# Designing a minibinder against an N6-adenine-specific methylase

A tyrosine on a strand marks this site on the N6-adenine-specific methylase of Candidatus Kinetoplastibacterium. Near it, a helix presents isoleucines among lysines and glutamates.

Target sequence: MIKNSIRIISGQYRNTKVTFPTMQGLRPTPNKVKGTLFNWISNYWNNNFTDKNVLDLFAGSGSLGFEAASRGTNFVQMVDNNKEAIIFIKKTIEKIKNKNIYIYYGDAIDFICKKNTKQFDLILLDPPFNQNILNQLWTLIPKTLKKSGIIYSESELDMMTPENFTLLKSNKSGMVYSKLMLYDHKI

Starting binder, 69 residues long: QELSESELEEIEEFLDETDEEILELFDEFVEKYDPIKNKSDYKKKKNELVEEVDEIEEERREVLRRFRQ

Computed backbone of the complex, before any changes:
Amino acid sequence: MIKNSIRIISGQYRNTKVTFPTMQGLRPTPNKVKGTLFNWISNYWNNNFTDKNVLDLFAGSGSLGFEAASRGTNFVQMVDNNKEAIIFIKKTIEKIKNKNIYIYYGDAIDFICKKNTKQFDLILLDPPFNQNILNQLWTLIPKTLKKSGIIYSESELDMMTPENFTLLKSNKSGMVYSKLMLYDHKI
Amino acid sequence: QELSESELEEIEEFLDETDEEILELFDEFVEKYDPIKNKSDYKKKKNELVEEVDEIEEERREVLRRFRQ
């Protein structure tokens, strides 16, 4: 039987199953990678999640965004253009009864350019590989970052750190390259 | 630019309203239907949701197409 769930690691929703549809290309971040990521984030935030805004720009299962919410972030914005993903994300929100997770069904670039009115302390990125999409994201995302905001990217390719970003942490686990970056806001 | 400020505002309002309508459709479906409890109807109701969302998206594209210059 194919497993279509992953558990939240820590926080107020610890051990909750996040279910997700069986779909091409939808693989939640493994818990080992998720654990490493949130250790990096916790250290960077000095163990204080409570005033942080998070954007999960290609939410998929929502696993990363749910983990952030579980650890007590101020709010999480999730974006995905897949109807099945949205159904499953909303089912999980209903189960945990969280009121600080917001959903946008639609294109990530449209969200950033046309809908978003917020600034974020953390942006989570696992976009499909497409050089045109990647190029647009790297130019658009800095406008939505708070001062000292960080970006987590995940890829099966070892991509170069984009211009004006500073690599803070990196790891490879299995086929997953994980990178935490800071944008250099020029004064 | 061929659109007036009034026309741009009408388009933005339409997009905001249809964004809300789409999310309400998802919320209603998730609230009412479960794949285990509603096994016999679930696939049919999910397909109806998908069709409704697709119709709204097509309407949005039609509106944008008419005002794109």

All structures and outcomes here are computed predictions, untested by experiment. Each mutant is built on and compared with the parent sequence, meaning the best design so far. Substitutions are always in the binder.

## 1. E12→Y

E12, in helix 1, has no steady contact with the target. With tyrosine here, predicted binding suffers badly. The mutant cannot be placed reliably, and the contacts do not explain why.

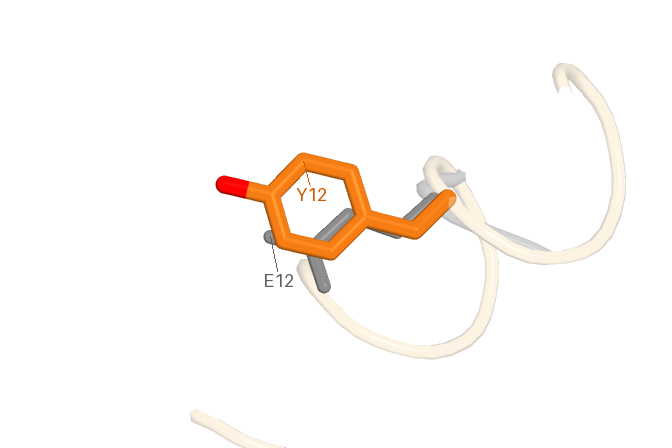
E12→Y overlaid on the parent's pose, old side chain gray and new orange, with no target residue (blue in other close-ups) near enough to draw. These views use one predicted model apiece and draw its polar contacts as dashes; the text goes by what most predictions agree on, which may be fewer bonds.

## 2. I22→E

I22, in helix 1, rests against target Y105. With glutamate in place, the binder is predicted to fall far short of the parent sequence. No dependable pose emerges, probably because a charged group is a poor replacement for hydrocarbon against an aromatic ring.

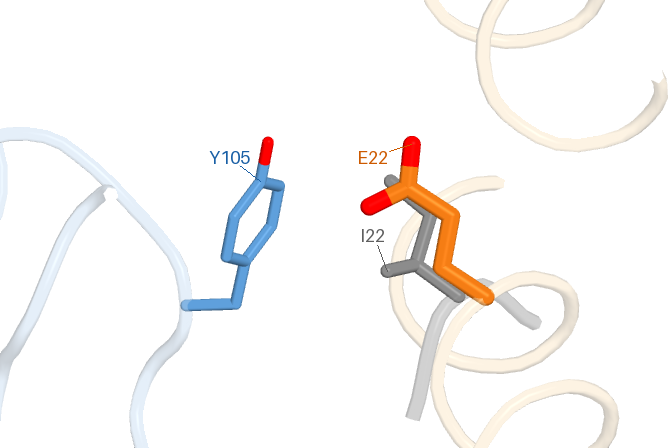
I22→E overlaid on the parent's pose, with target Y105.

## 3. V50→D

V50, in helix 2, lies against target K83. Owing to the aspartate, the modelled complex weakens sharply and its arrangement becomes uncertain. Although aspartate could pair with lysine, this position may need to cover the lysine's hydrocarbon stem instead.

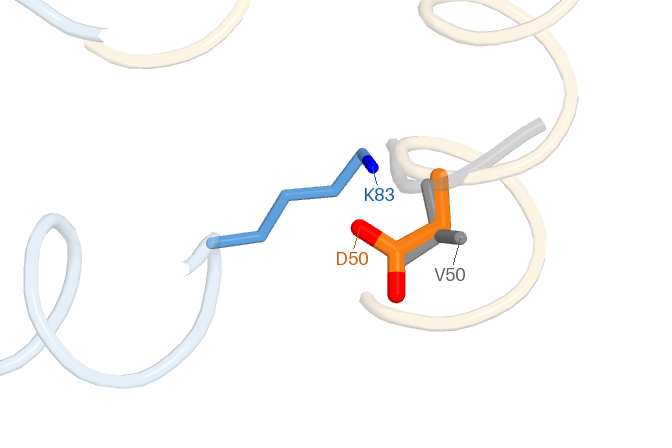
V50→D overlaid on the parent's pose, with target K83.

## 4. D16→E

D16, in helix 1, forms a salt bridge with target loop residue K115. The mutant's predicted affinity comes out behind that of the parent sequence. E16 only grazes K115, suggesting that the extra methylene carries the same charge out of position.

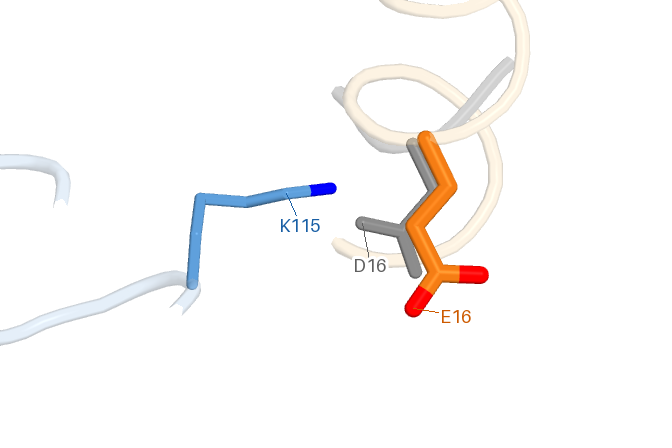
D16→E with target K115.

## 5. F29→K, K46→F and E57→Y

F29 in helix 1 and K46 in helix 2 both touch target I87, and K46 also lies against target E84 in a salt bridge. E57, in helix 2, contacts target Y105 and hydrogen-bonds to it. Together, the substitutions greatly reduce predicted binding. No reliable pose remains, and the loss cannot be assigned to any single change.

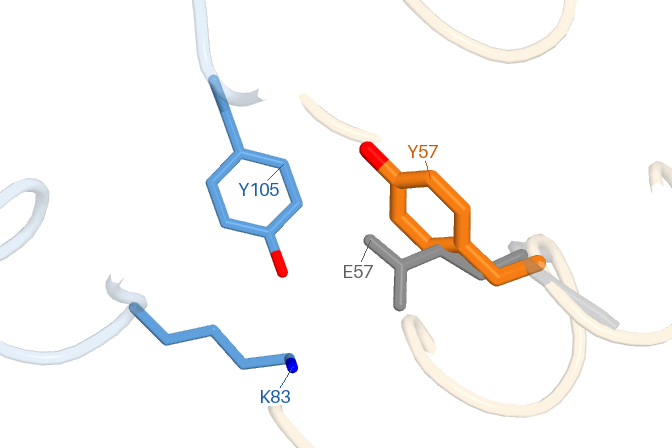
E57→Y from the triple mutant, overlaid on the parent's pose, with target K83 and Y105.

## 6. E57→Y

Here only E57, the hydrogen-bond partner of target Y105, changes. Predicted binding suffers severely, and the binder finds no convincing placement. The ring may be too bulky beside Y105. This substitution could account for the triple mutant's result, though that does not show the other two to be harmless.

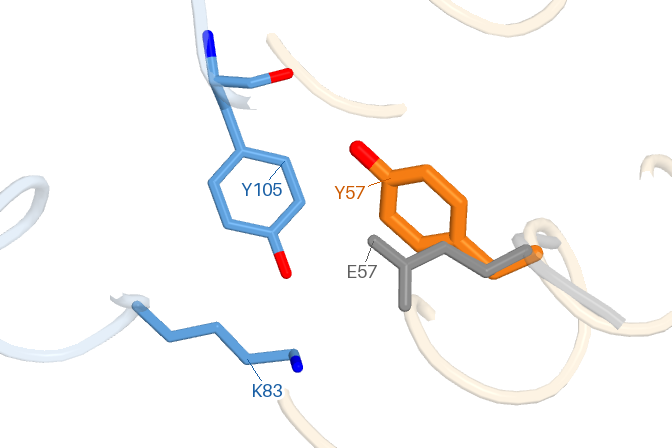
E57→Y overlaid on the parent's pose, with target K83 and Y105.

## 7. V50→Y

V50 offers target K83 a small hydrophobic surface. With tyrosine in place, the binder is predicted to outperform the parent sequence by a wide margin, and Y50 is carried forward. It keeps the K83 contact, reaches target I87 and hydrogen-bonds to the backbone of target E84. Binder Y42 gains a hydrogen bond to target K91, while binder K46 loses its packing against E84 but keeps the salt bridge. Tyrosine probably supplies broad nonpolar coverage that valine and aspartate lack, along with a polar anchor.

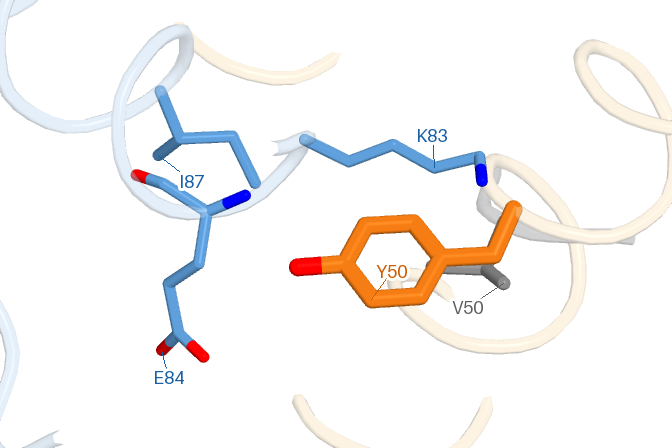
V50→Y with target K83, E84 and I87.

## 8. L64→F

L64, late in helix 2, just brushes target K114. Owing to the phenylalanine, the computed complex weakens greatly. No trustworthy pose is found, which so marginal a contact does not explain.

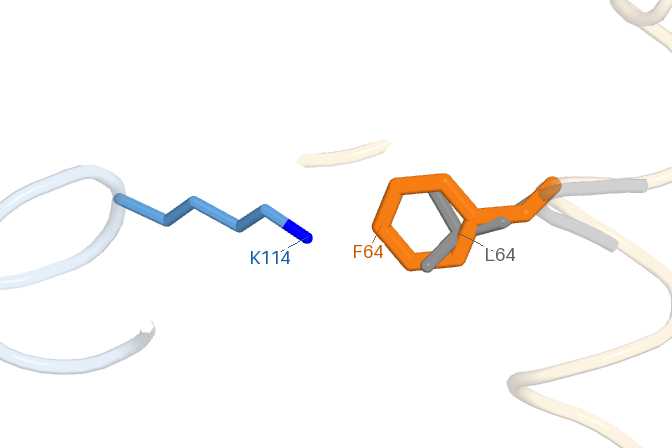
L64→F overlaid on the parent's pose, with target K114.

## 9. V53→M

V53, in helix 2, nestles against target K83 and Y105. Set against the parent sequence, the mutant's expected affinity comes out behind. M53 keeps K83 but loses Y105. Binder K46 regains packing against target E84, while binder D27 and L49 lose theirs against target K90 and I87, respectively. The longer side chain may shift how the helices sit.

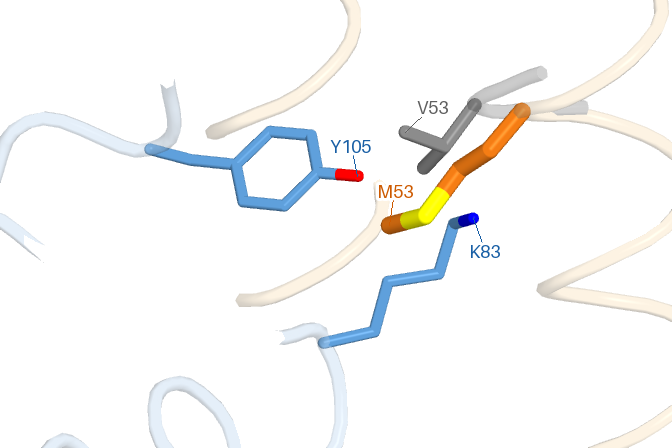
V53→M with target K83 and Y105.

## 10. K46→P

K46 pairs with target E84 and leans on target I87. What proline does to predicted binding is reduce it drastically. The binding mode becomes uncertain, plausibly because proline both removes the charge and disrupts the backbone hydrogen bonding of helix 2.

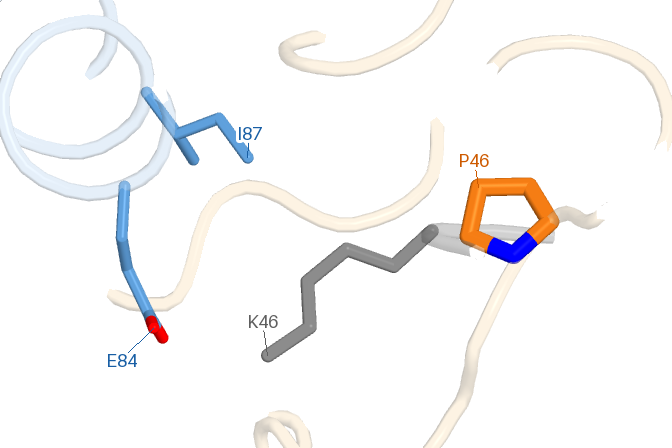
K46→P overlaid on the parent's pose, with target E84 and I87.

## 11. E57→D

E57 meets target Y105 through packing and a hydrogen bond. With the shorter acid, predicted binding improves, and D57 joins the parent sequence. D57 hardly reaches Y105, but binder R60 gains a hydrogen bond to the Y105 backbone and binder R68 a salt bridge with target D110. A smaller residue may let the end of helix 2 settle closer, which also fits the result with bulky tyrosine.

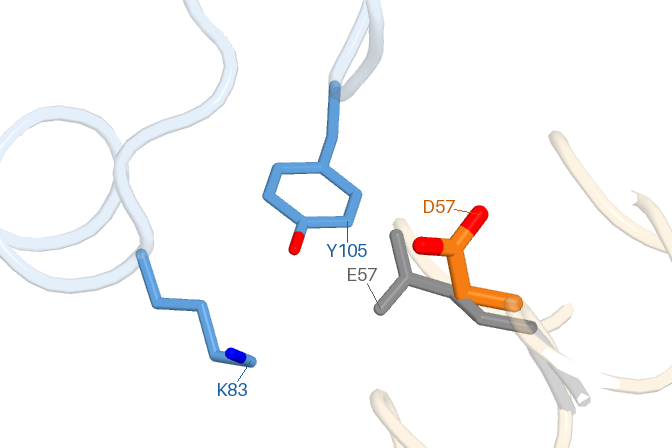
E57→D with target K83 and Y105.

## 12. E12→Y, T18→L and D19→S

In helix 1, E12 and T18 have no steady target partners, while D19 touches target Y104 and forms a salt bridge with target K115. With all three substitutions in place, the binder is predicted to outperform the parent sequence, and all are kept.

Y12 lies against target K114 and K115, L18 makes no lasting contact, and S19 only skims Y104. Binder D16 switches its salt bridge from K115 to K114, and binder D57 now rests on target Y105. No substitution can be credited alone. Since E12→Y by itself fares far worse in the starting binder, its effect appears to depend on the surrounding sequence.

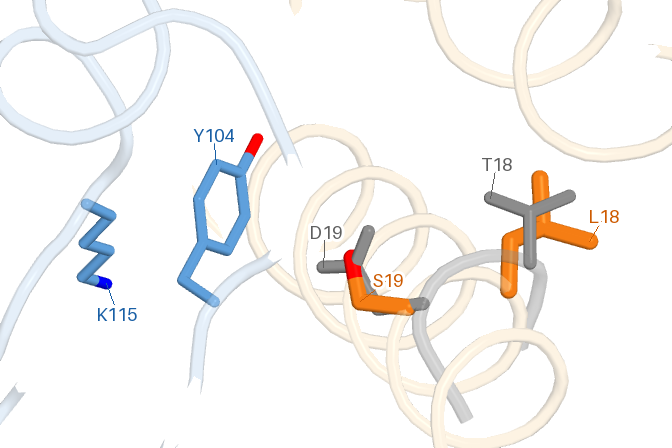
D19→S and T18→L with target Y104 and K115.

## 13. F26→L

F26, in helix 1, sits among target K83, I86, I87, K90 and Y105. Owing to the leucine, the modelled complex weakens greatly. L26 keeps the contacts with the target helix but misses Y105. Binder V53 also loses Y105, binder K46 loses I87, and binder Y50 loses its hydrogen bond to target E84. New salt bridges from binder E5 and E9 to target K115, and contact between binder Y12 and target D110, do not compensate. The ring seems necessary to span helix and strand.

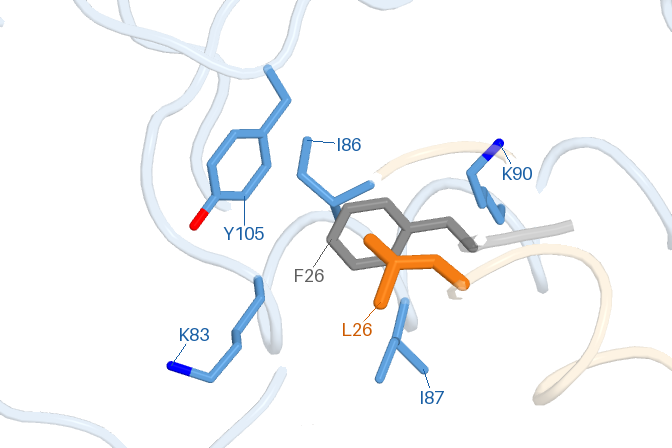
F26→L with target K83, I86, I87, K90 and Y105.

## 14. S6→E

S6, early in helix 1, makes no regular target contact. The mutant's predicted affinity comes out about even, and the parent sequence stays. E6 also finds no steady partner, which probably explains the tolerance, although binder Y50 loses its hydrogen bond to target E84.

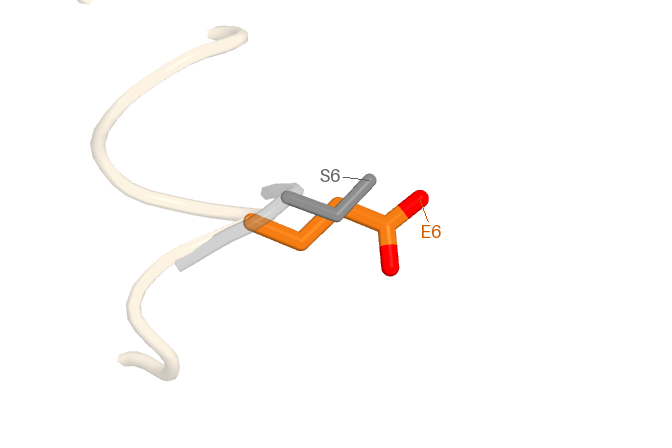
S6→E, with no target residue near enough to draw.

## 15. L49→K

L49, in helix 2, now has only glancing contact with target I87. What lysine does to computed binding is cut it sharply. No reliable pose results, perhaps because a charge here disturbs the hydrophobic patch or the binder's own packing.

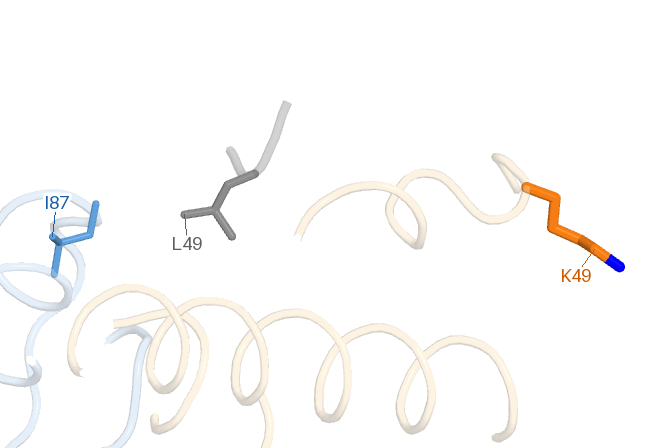
L49→K overlaid on the parent's pose, with target I87.

## 16. Y42→Q

Y42, in helix 2, at this stage only brushes target I87 and K91. With glutamine here, predicted binding suffers heavily. The binder has no well-defined placement, a loss these light contacts do not account for.

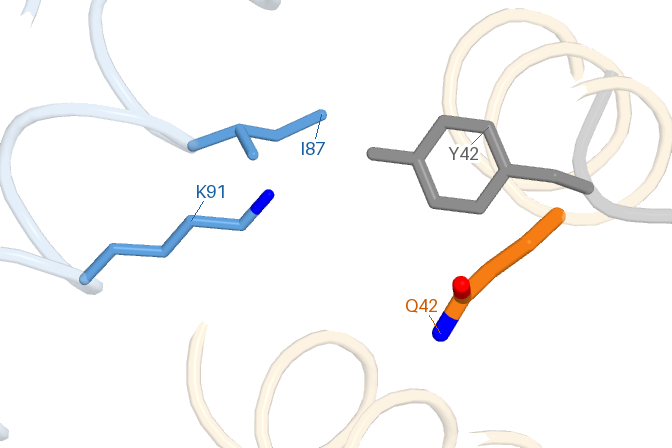
Y42→Q overlaid on the parent's pose, with target I87 and K91.

## 17. F29→M

F29 presses against target I87. With methionine in place, the binder is expected to underperform the parent sequence by far. No dependable pose emerges, suggesting that hydrophobicity alone is insufficient and the ring's rigid shape matters.

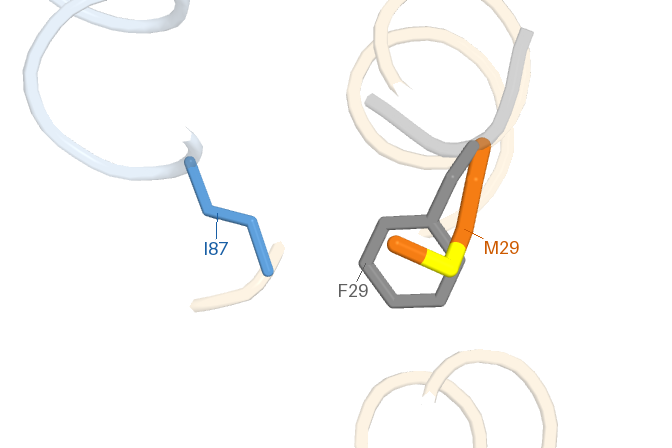
F29→M overlaid on the parent's pose, with target I87.

## 18. R60→K

R60, in helix 2, hydrogen-bonds to the backbone of target Y105. Owing to the lysine, the predicted complex weakens severely. K60 only grazes target Y104 and Y105. Binder D57 loses Y105, and binder L64 and R68 lose their hold on target D110. Since the charge is unchanged, arginine's reach and hydrogen-bonding geometry probably secure this end of the helix.

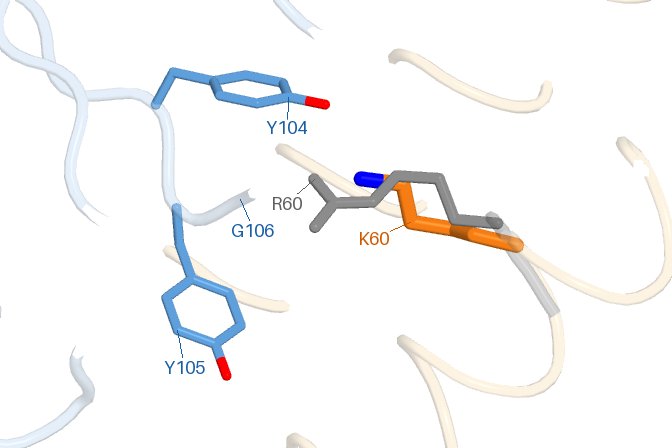
R60→K with target Y104, Y105 and G106.

## What this target wants from a binder

The best design is mutant 12, which carries E12→Y, T18→L, D19→S, V50→Y and E57→D and is predicted to bind far better than the starting binder.

Final sequence: QELSESELEEIYEFLDELSEEILELFDEFVEKYDPIKNKSDYKKKKNELYEEVDEIDEERREVLRRFRQ

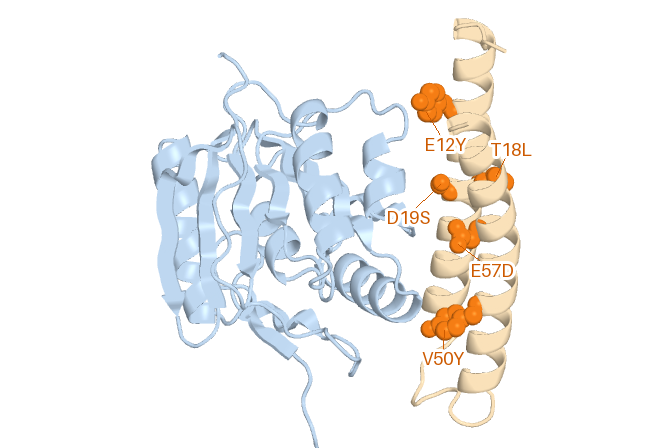
The whole final complex, target pale blue and binder pale orange, with side chains that differ from the start as orange spheres.

The predictions favor a closely fitted nonpolar center over target I87, Y105 and the stem of K83. On the binder, that means aromatic rings at 26, 29 and 50 and branched aliphatic side chains at 22 and 53. Binder L23 and V30 extend this surface but are untested.

Around the center, they favor a short acid at binder position 57 and an arginine at 60 that reaches the target backbone. Modelled salt bridges join binder D16, D27, K46, D54 and R68 to target K114, K90, E84, K83 and D110, respectively. Binder Y12 covers the target's loop lysines, but is supported only alongside the other retained substitutions.

The predictions disfavor charges at binder positions 22, 49 and 50, proline at 46, and larger side chains at 53, 57 and 64. They also warn against replacing the lightly engaged Y42, and against assuming that mild swaps such as D16→E, F26→L, F29→M or R60→K are safe.